An antibody Fv against a DUF3081 family protein

The surface covered by this antibody ran from several strands, across their connecting loops, to a helix of a DUF3081 family protein from Gammaproteobacteria. All structures and binding effects described here were computed, not measured.

Target sequence: MENELNIHQALKVFHKIVKAGEKHGDGHTLLGVTALSDFDGYTIILQDNNVSLTIHFHNKYQIESTNKLAENDFFDKLKKIEQLK

Starting antibody: VH: QVQLVESGGGVVRPGRSLRLSCAASGFTFSDYEMNWVRQAPGKGLEWVAYISSYRGSSYYRDSVKGRFTISRDDSKNTLYLQMNSLRTEDTAVYYCARAYAEMIPLRGIEDGTEVWGLGTTVTVSS VL: DIVMTQSPLSLSVTPGEPASISCRSSQSLVSENGINFLDWYLQKPGHSPQLLIYLASKRASGVPDRFSGSGSGTEYTLKISRVEAEDVGVYYCMQSNQDTFTFGQGTKLEIK

Modelled complex:
């Protein structure tokens, strides 16, 4: 449940953060989640202090996290951002 | 410099309460998950409790559930452990620890660093 | 709770020789996202614990490269390629793949 990534959902969240988030360095931040992309735009990242979700071309992804509880919190944040208007 | 300083330990009789504090400095306390870990004399490490930086969610080892409460006051940069109904088996040095995180954009987690306090001693005896 | 079992519980090593410590878990420590939630700690005599290896194989800041971690699933290993006098202490593995965290019982390393 907590680790069932829906790439489509993640891309919606990325777009919402870029559109509504505050500029922060090379990315945008909304509700403690930062959205970034690489120079070419082929790789996007959603991250907080403990968890990084990297999405590559052809819907490949990688997740890094410090522990299970931090990972659960991160995905709960993504759900909340998705639910914003 | 990053620092954690525990206090509030002491000698108490079984059934009594103690409140431990952990004062944090040198970092943005509100960004970090925090743990309490204990070590009984001559024994190994035992995780006690965790509190998240998101929503303040808390988690406990089974043997302390219902007796101990972890909490944080981000405005005071302080972590707490309220210990009620103390038992002799709770005798230990109690450490607070800052959970690791250093997220590098596009490269992920690098150079993990955890910070631990020096501990405060709790002795529960009749 | 996930039970963490270390072996050996005690280890006596000649300086300059390698050492190896095993950690076995009662359940897999690999998340659905492929992350190994297994860390290694060293507690030197009279000191607080310090993180050595996180996520099974990544060295913590300031940890010499003679320390390495490997493993996946339920079997993990900490290796020291050349033991030095400063490596004396008790080594612990810890799992963080549940909503409770657990340490192994510790492995005491001594110099022969």
């Amino acid at each position: 449940m907590e680790n069932e990534l829906n790439i489509h959902q993640a891309l919606k969240v990325f777009h919402k953060i870029v559109k509504a988030g505050e500029k922060h360095g090379d990315g945008h931040t909304l509700l403690g989640v930062t959205a970034l992309s690489d120079f070419d735009g082929y790789t996007i990242i959603l991250q907080d202090n403990n968890v990084s979700l990297t999405i590559h071309f052809h819907n490949k992804y990688q997740i890094e996290s410090t522990n299970k509880l931090a990972e659960n919190d991160f995905f709960d944040k993504l759900k909340k951002i998705e639910q914003l208007k | 410099q990053v620092q954690l300083v525990e206090s509030g330990g002491g000698v108490v009789r079984p059934g009594r309460s103690l409140r431990l504090s952990c004062a944090a400095s040198g970092f943005t306390f509100s960004d970090y998950e925090m743990n309490w870990v204990r070590q009984a004399p001559g024994k190994g490490l035992e995780w006690v409790a965790y509190i998240s930086s998101y929503r303040g969610s808390s988690y406990y080892r089974d043997s302390v559930k219902g007796r101990f409460t972890i909490s944080r006051d981000d405005s005071k940069n302080t972590l707490y452990l309220q210990m009620n109904s103390l038992r002799t088996e709770d005798t230990a040095v109690y450490y607070c620890a800052r959970a690791y995180a250093e997220m590098i954009p596009l490269r992920g987690i690098e150079d993990g660093t955890e910070v631990w306090g020096l501990g405060t001693t709790v002795t529960v005896s009749s | 709770d996930i039970v963490m079992t270390q072996s050996p519980l005690s280890l006596s090593v000649t300086p300059g020789e390698p050492a190896s410590i095993s950690c076995r878990s009662s359940q897999s420590l690999v998340s659905e996202n492929g992350i190994n939630f297994l860390d290694w700690y060293l507690q030197k005599p009279g000191h607080s614990p310090q993180l050595l290896i996180y996520l099974a194989s990544k060295r913590a800041s300031g940890v010499p490269d003679r320390f390495s971690g490997s493993g996946s699933g339920t079997e993990y290993t900490l290796k020291i390629s050349r033991v030095e006098a400063e490596d004396v202490g008790v080594y612990y593995c810890m799992q963080s793949n549940q909503d409770t965290f657990t340490f192994g019982q510790g492995t005491k390393l001594e110099i022969k």

Numbering is sequential along each chain, not by an antibody scheme. Antibody residues carry VH or VL, and unprefixed residues belong to the target. Initially, CDR-H3 lay over the region around Asn49 and Asn50, VL covered Ile63 to Glu71, and CDR-H2 faced the helix from Leu69 to Lys77. Each variant was compared with the parent sequence, meaning the best design up to that point.

VH Y50M/Y54F, in CDR-H2, was predicted to be harmless but no help, and was not kept. VH Met50 packed against Leu69 as the tyrosine had. VH Phe54, lacking a hydroxyl, lost the hydrogen bond to Asp76 and left the helix for Leu31 and Gly32, so the ring apparently had an alternative resting place.

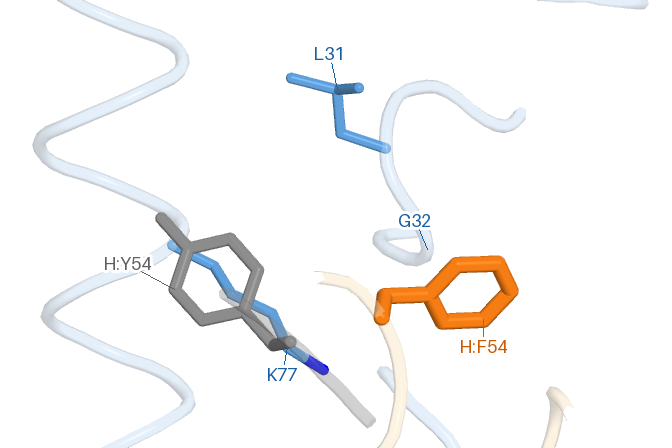
VH Y54F is overlaid near Leu31, Gly32 and Lys77, with the old side chain gray, the new one orange and target residues blue. Only one of the repeated predictions is pictured each time, with dashes for its possible hydrogen bonds; a bond that most other predictions lack is treated as absent in the text.

VH Y54S/I109R left predicted affinity about the same, and the parent sequence stood. VH Tyr54 had lain against Asp73, Asp76 and Lys77, and VH Ile109, in CDR-H3, against Glu64 and Ser65. Neither replacement held a steady contact, suggesting that those interactions were dispensable or offset elsewhere, as by a new hydrogen bond from VH Arg107 to Thr34.

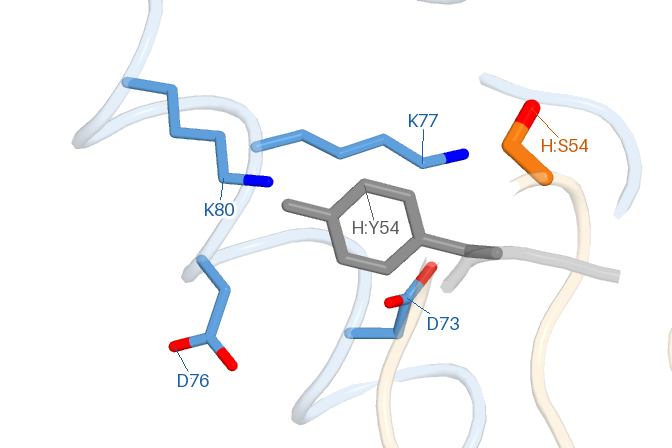
VH Y54S is shown with Asp73, Asp76, Lys77 and Lys80.

VL D99S, in CDR-L3, was expected to have little effect on affinity and was set aside. Aspartate and serine both merely grazed Leu69, so the charge at this peripheral position probably mattered little.

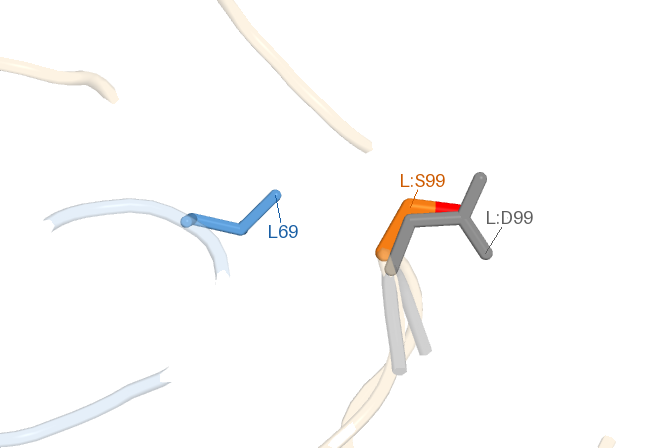
VL D99S appears beside Leu69.

With VH G108K, in CDR-H3, the modelled interface neither improved nor deteriorated, and glycine stayed. It had only brushed Glu64, and the lysine, despite its complementary charge, found no lasting partner on the target.

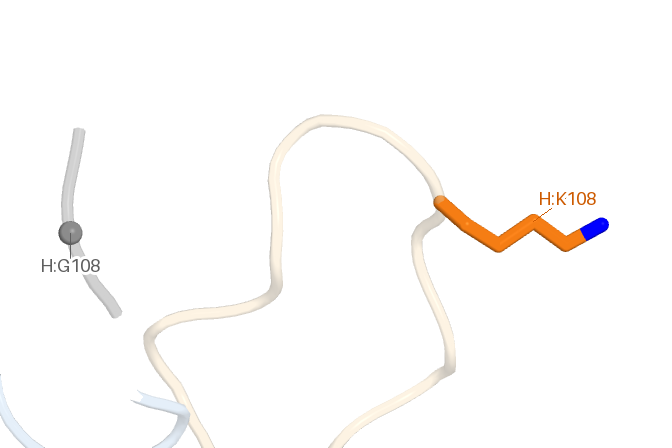
VH G108K is overlaid, with no target residue near enough to draw.

VL N33L/F101V was predicted to be very harmful and was discarded. VL Asn33, in CDR-L1, had rested on Ile63 and hydrogen-bonded to Glu71, while VL Phe101, in CDR-L3, had covered Asn67 and Leu69. The variant could not be placed reliably on the target. Leucine cannot form that hydrogen bond and valine offers less surface than a ring, so either change could have been responsible.

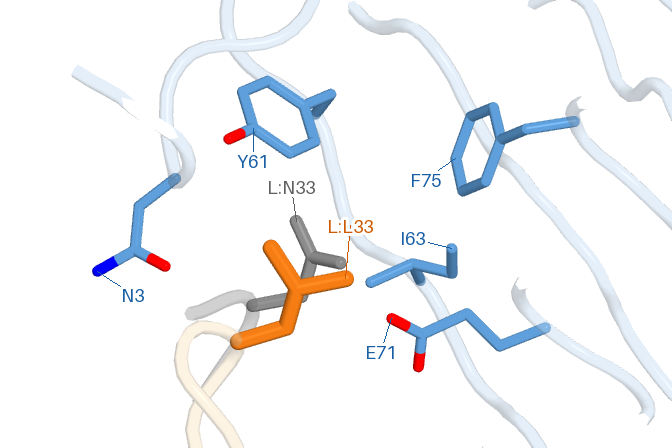
VL N33L is shown among Asn3, Tyr61, Ile63, Glu71 and Phe75.

VH L106Q with VL S96M was predicted to bind about as tightly as the parent sequence, which was retained. VH residue 106, in CDR-H3, traded Ile45 for Leu36. VL Met96, in CDR-L3, preserved the serine's packing against Asn67 and its hydrogen bond to Lys68. That bond joined two backbones, which may explain the tolerance for a different side chain.

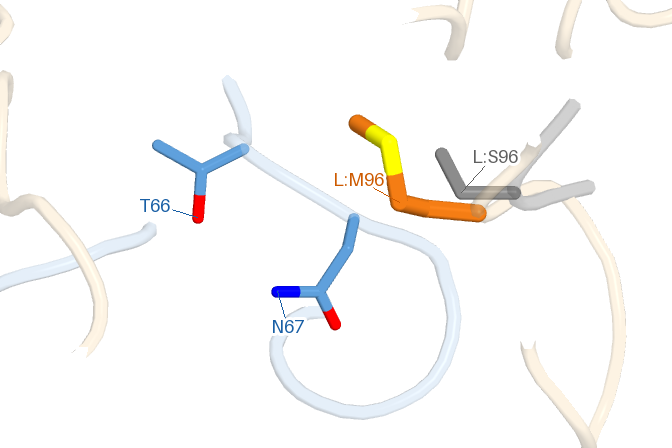
VL S96M appears with Thr66 and Asn67.

VH P105D with VL F101S was expected to reduce affinity greatly and was dropped. VH Pro105, in CDR-H3, had only skimmed Leu36 and Gln47, and no dependable binding geometry emerged after the changes. A second large loss involving VL Phe101 pointed to its packing over Asn67 and Leu69, although removing a loop-stiffening proline could also have contributed.

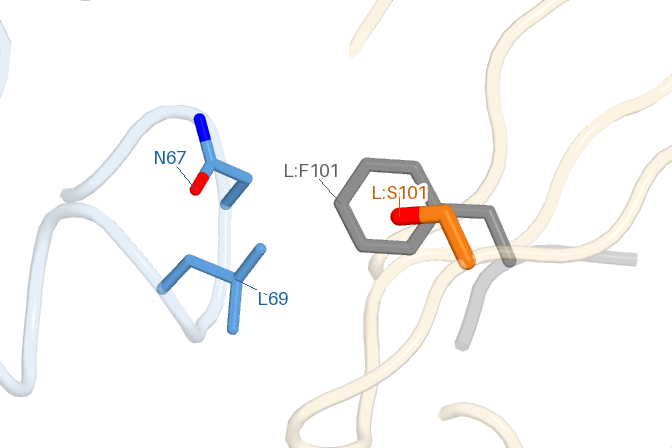
VL F101S is shown with Asn67 and Leu69.

The VH S52K variant, altered in CDR-H2, was predicted to bind far more weakly and was rejected. The serine had made only glancing contact with Asp73. Lysine might seem a natural partner for that acid, but the model settled on no trustworthy pose. Possibly there was too little room for a long side chain.

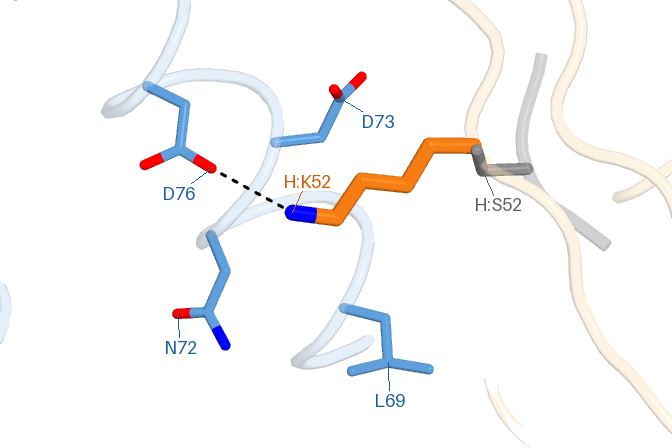
VH S52K appears near Leu69, Asn72, Asp73 and Asp76.

VH E33A/I104Y was expected to enhance affinity and became the parent sequence. VH Glu33, in CDR-H1, had hydrogen-bonded to Asn50 but sat close to the likewise negative Asp73, and alanine gave up both interactions. In CDR-H3, VH Ile104 had scarcely reached Gln47, whereas the tyrosine spread over Asn50, Val51 and Ser52, partly taking over from VH Met103. Relief of repulsion and broader packing were both plausible causes, and this variant could not separate them.

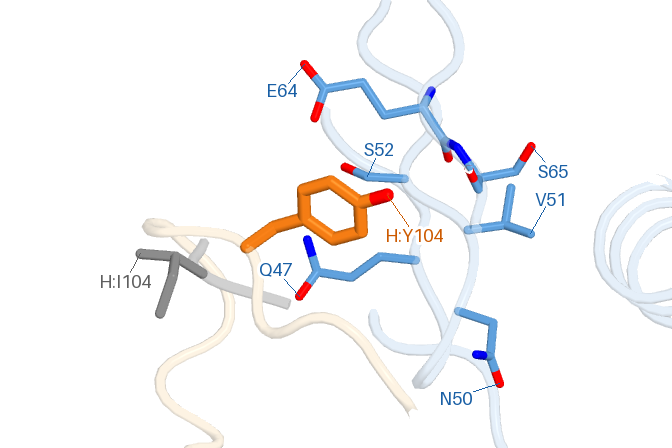
VH I104Y is shown with Gln47, Asn50, Val51, Ser52 and Glu64.

VH R55T, in CDR-H2, was predicted to be helpful and was carried forward. The arginine had formed a salt bridge with Asp76 at the start, but in the parent sequence it lay against the positive Lys80. Threonine packed against both Lys77 and Lys80, probably benefiting from its lack of charge. VL Glu32 also gained contact with Asn3.

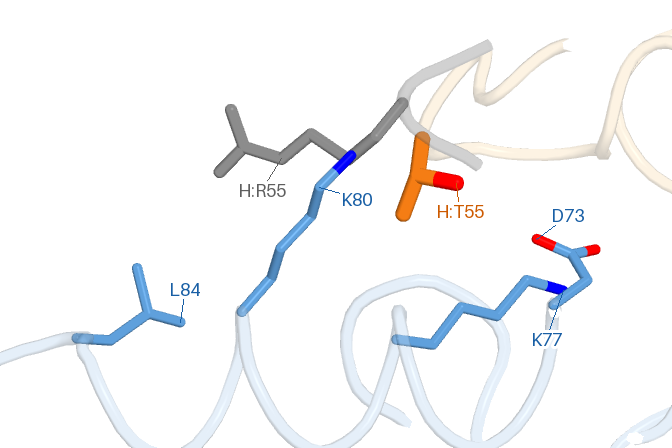
VH R55T appears with Asp73, Lys77, Lys80 and Leu84.

With VH S52N the modelled interface deteriorated, so serine remained. Asparagine turned a marginal contact with Asp73 into packing and a hydrogen bond, so the contacts did not explain the loss. Together with the lysine result, it suggested a preference for a small residue here.

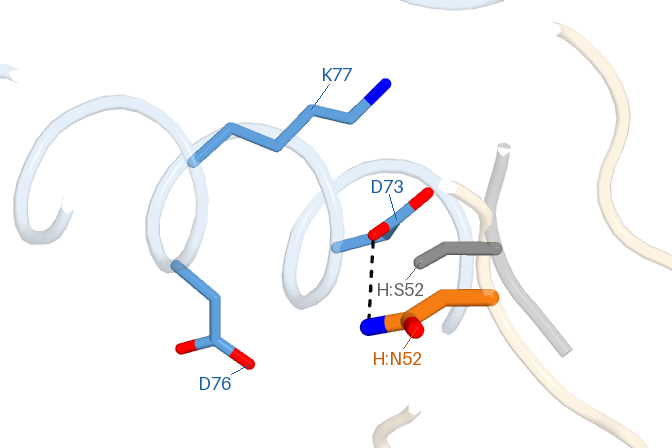
VH S52N is shown beside Asp73, Asp76 and Lys77.

VH Y59N/L106F was predicted to be neutral and was not adopted. VH Asn59, in CDR-H2, still met Leu69, implying that a ring was not essential there. VH Phe106 packed against Leu36, whereas the leucine had lightly touched His24 and Thr34, but the pair brought no net gain.

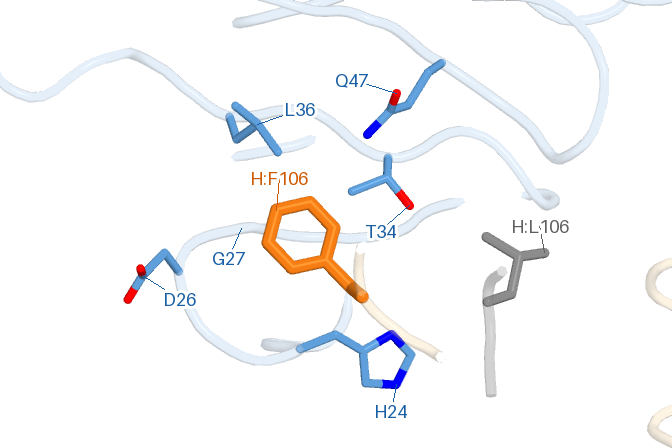
VH L106F is overlaid near His24, Thr34, Leu36 and Gln47.

The modelled interface improved with VL I35Q/S96G, which became the parent sequence. In CDR-L1, VL Gln35 kept the isoleucine's contact with Glu64 and added a hydrogen bond to the backbone of Ser65. VL Gly96 lost the packing against Asn67 but retained the backbone bond to Lys68. An amide plausibly suited the exposed target backbone better than a hydrocarbon, though neither change was tested alone.

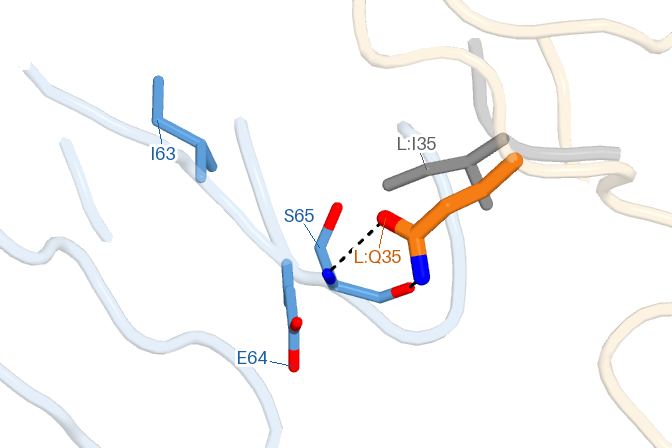
VL I35Q appears with Ile63, Glu64 and Ser65.

VH Y54L with VL F37Q was expected to leave affinity much as it was, and neither change was kept. VH Tyr54 had by then settled on Leu31 and Gly32, while leucine touched Leu31, Lys77 and Lys80. In CDR-L1, VL Phe37 had spanned Ser65 to Lys68. Glutamine packed against only Thr66 and Asn67, but its hydrogen bond to the Ser65 backbone may have compensated.

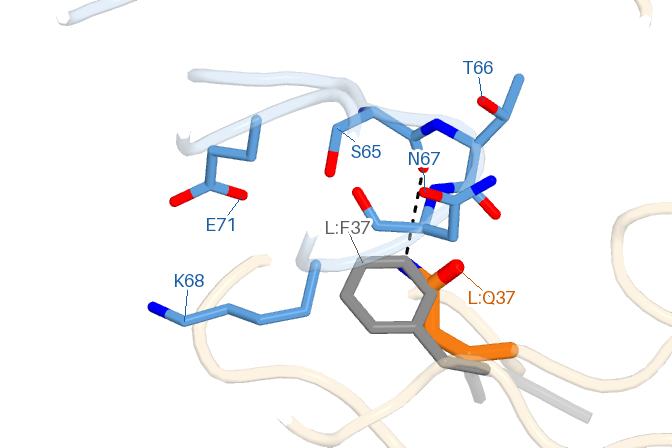
VL F37Q is shown with Ser65, Thr66, Asn67, Lys68 and Glu71.

VH S52R/S53W, in CDR-H2, was predicted to bind much more weakly and was discarded. In the parent sequence, VH Ser52 hydrogen-bonded to Asp73 and VH Ser53 to Lys77. Arginine formed a salt bridge with Asp76 and tryptophan leaned on Lys77, but both serine bonds disappeared, as did the backbone bond from VH Asp31 to Asn49. The added bulk probably disturbed the fit against the helix, consistent with the other changes at VH Ser52.

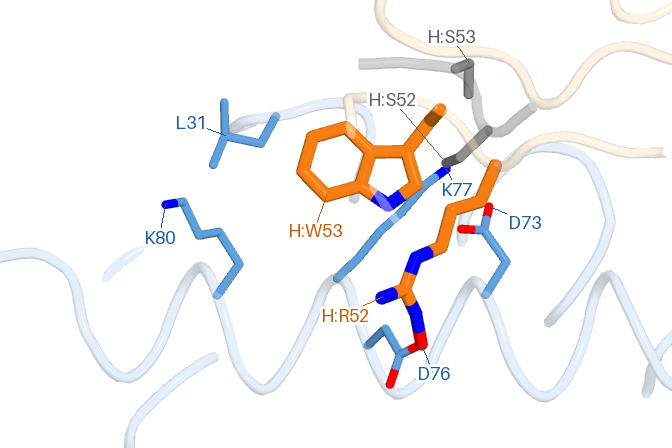
VH S52R/S53W appears with Leu31, Asp73, Asp76, Lys77 and Lys80.

The best design overall combined VH E33A/R55T/I104Y with VL I35Q/S96G and was predicted to bind far more tightly than the starting antibody.

Final antibody: VH: QVQLVESGGGVVRPGRSLRLSCAASGFTFSDYAMNWVRQAPGKGLEWVAYISSYTGSSYYRDSVKGRFTISRDDSKNTLYLQMNSLRTEDTAVYYCARAYAEMYPLRGIEDGTEVWGLGTTVTVSS VL: DIVMTQSPLSLSVTPGEPASISCRSSQSLVSENGQNFLDWYLQKPGHSPQLLIYLASKRASGVPDRFSGSGSGTEYTLKISRVEAEDVGVYYCMQGNQDTFTFGQGTKLEIK

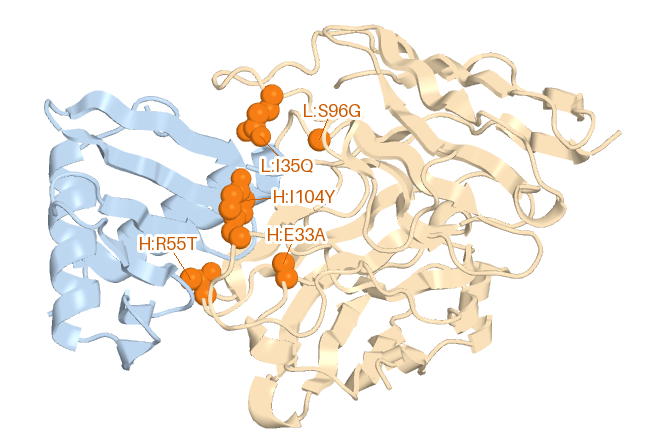
The final complex is shown with the target pale blue, the antibody pale orange and side chains that differ from the start as orange spheres.

Against the target's helix, the predictions favored small, uncharged side chains: VH Ser52 and VH Ser53 bonding to Asp73 and Lys77, and VH Thr55 beside Lys80. Over Gln47 to Ser52 of the target they favored the broad ring of VH Tyr104, which also hydrogen-bonded to Glu64 and was introduced together with VH Ala33. Along Ile63 to Glu71, the preferred design used amides at VL Asn33 and VL Gln35, a backbone bond from VL Gly96, and aromatic packing from VL Phe101. VH positions 54, 59 and 106 were more permissive.

The predictions argued against enlarging VH Ser52 or placing positive charge beside Lys80. Less certainly, because the evidence came from paired changes, they also disfavored an acid near Asp73 and the loss of the VL Phe101 ring. An added hydrogen bond or salt bridge was not enough in itself to improve predicted binding.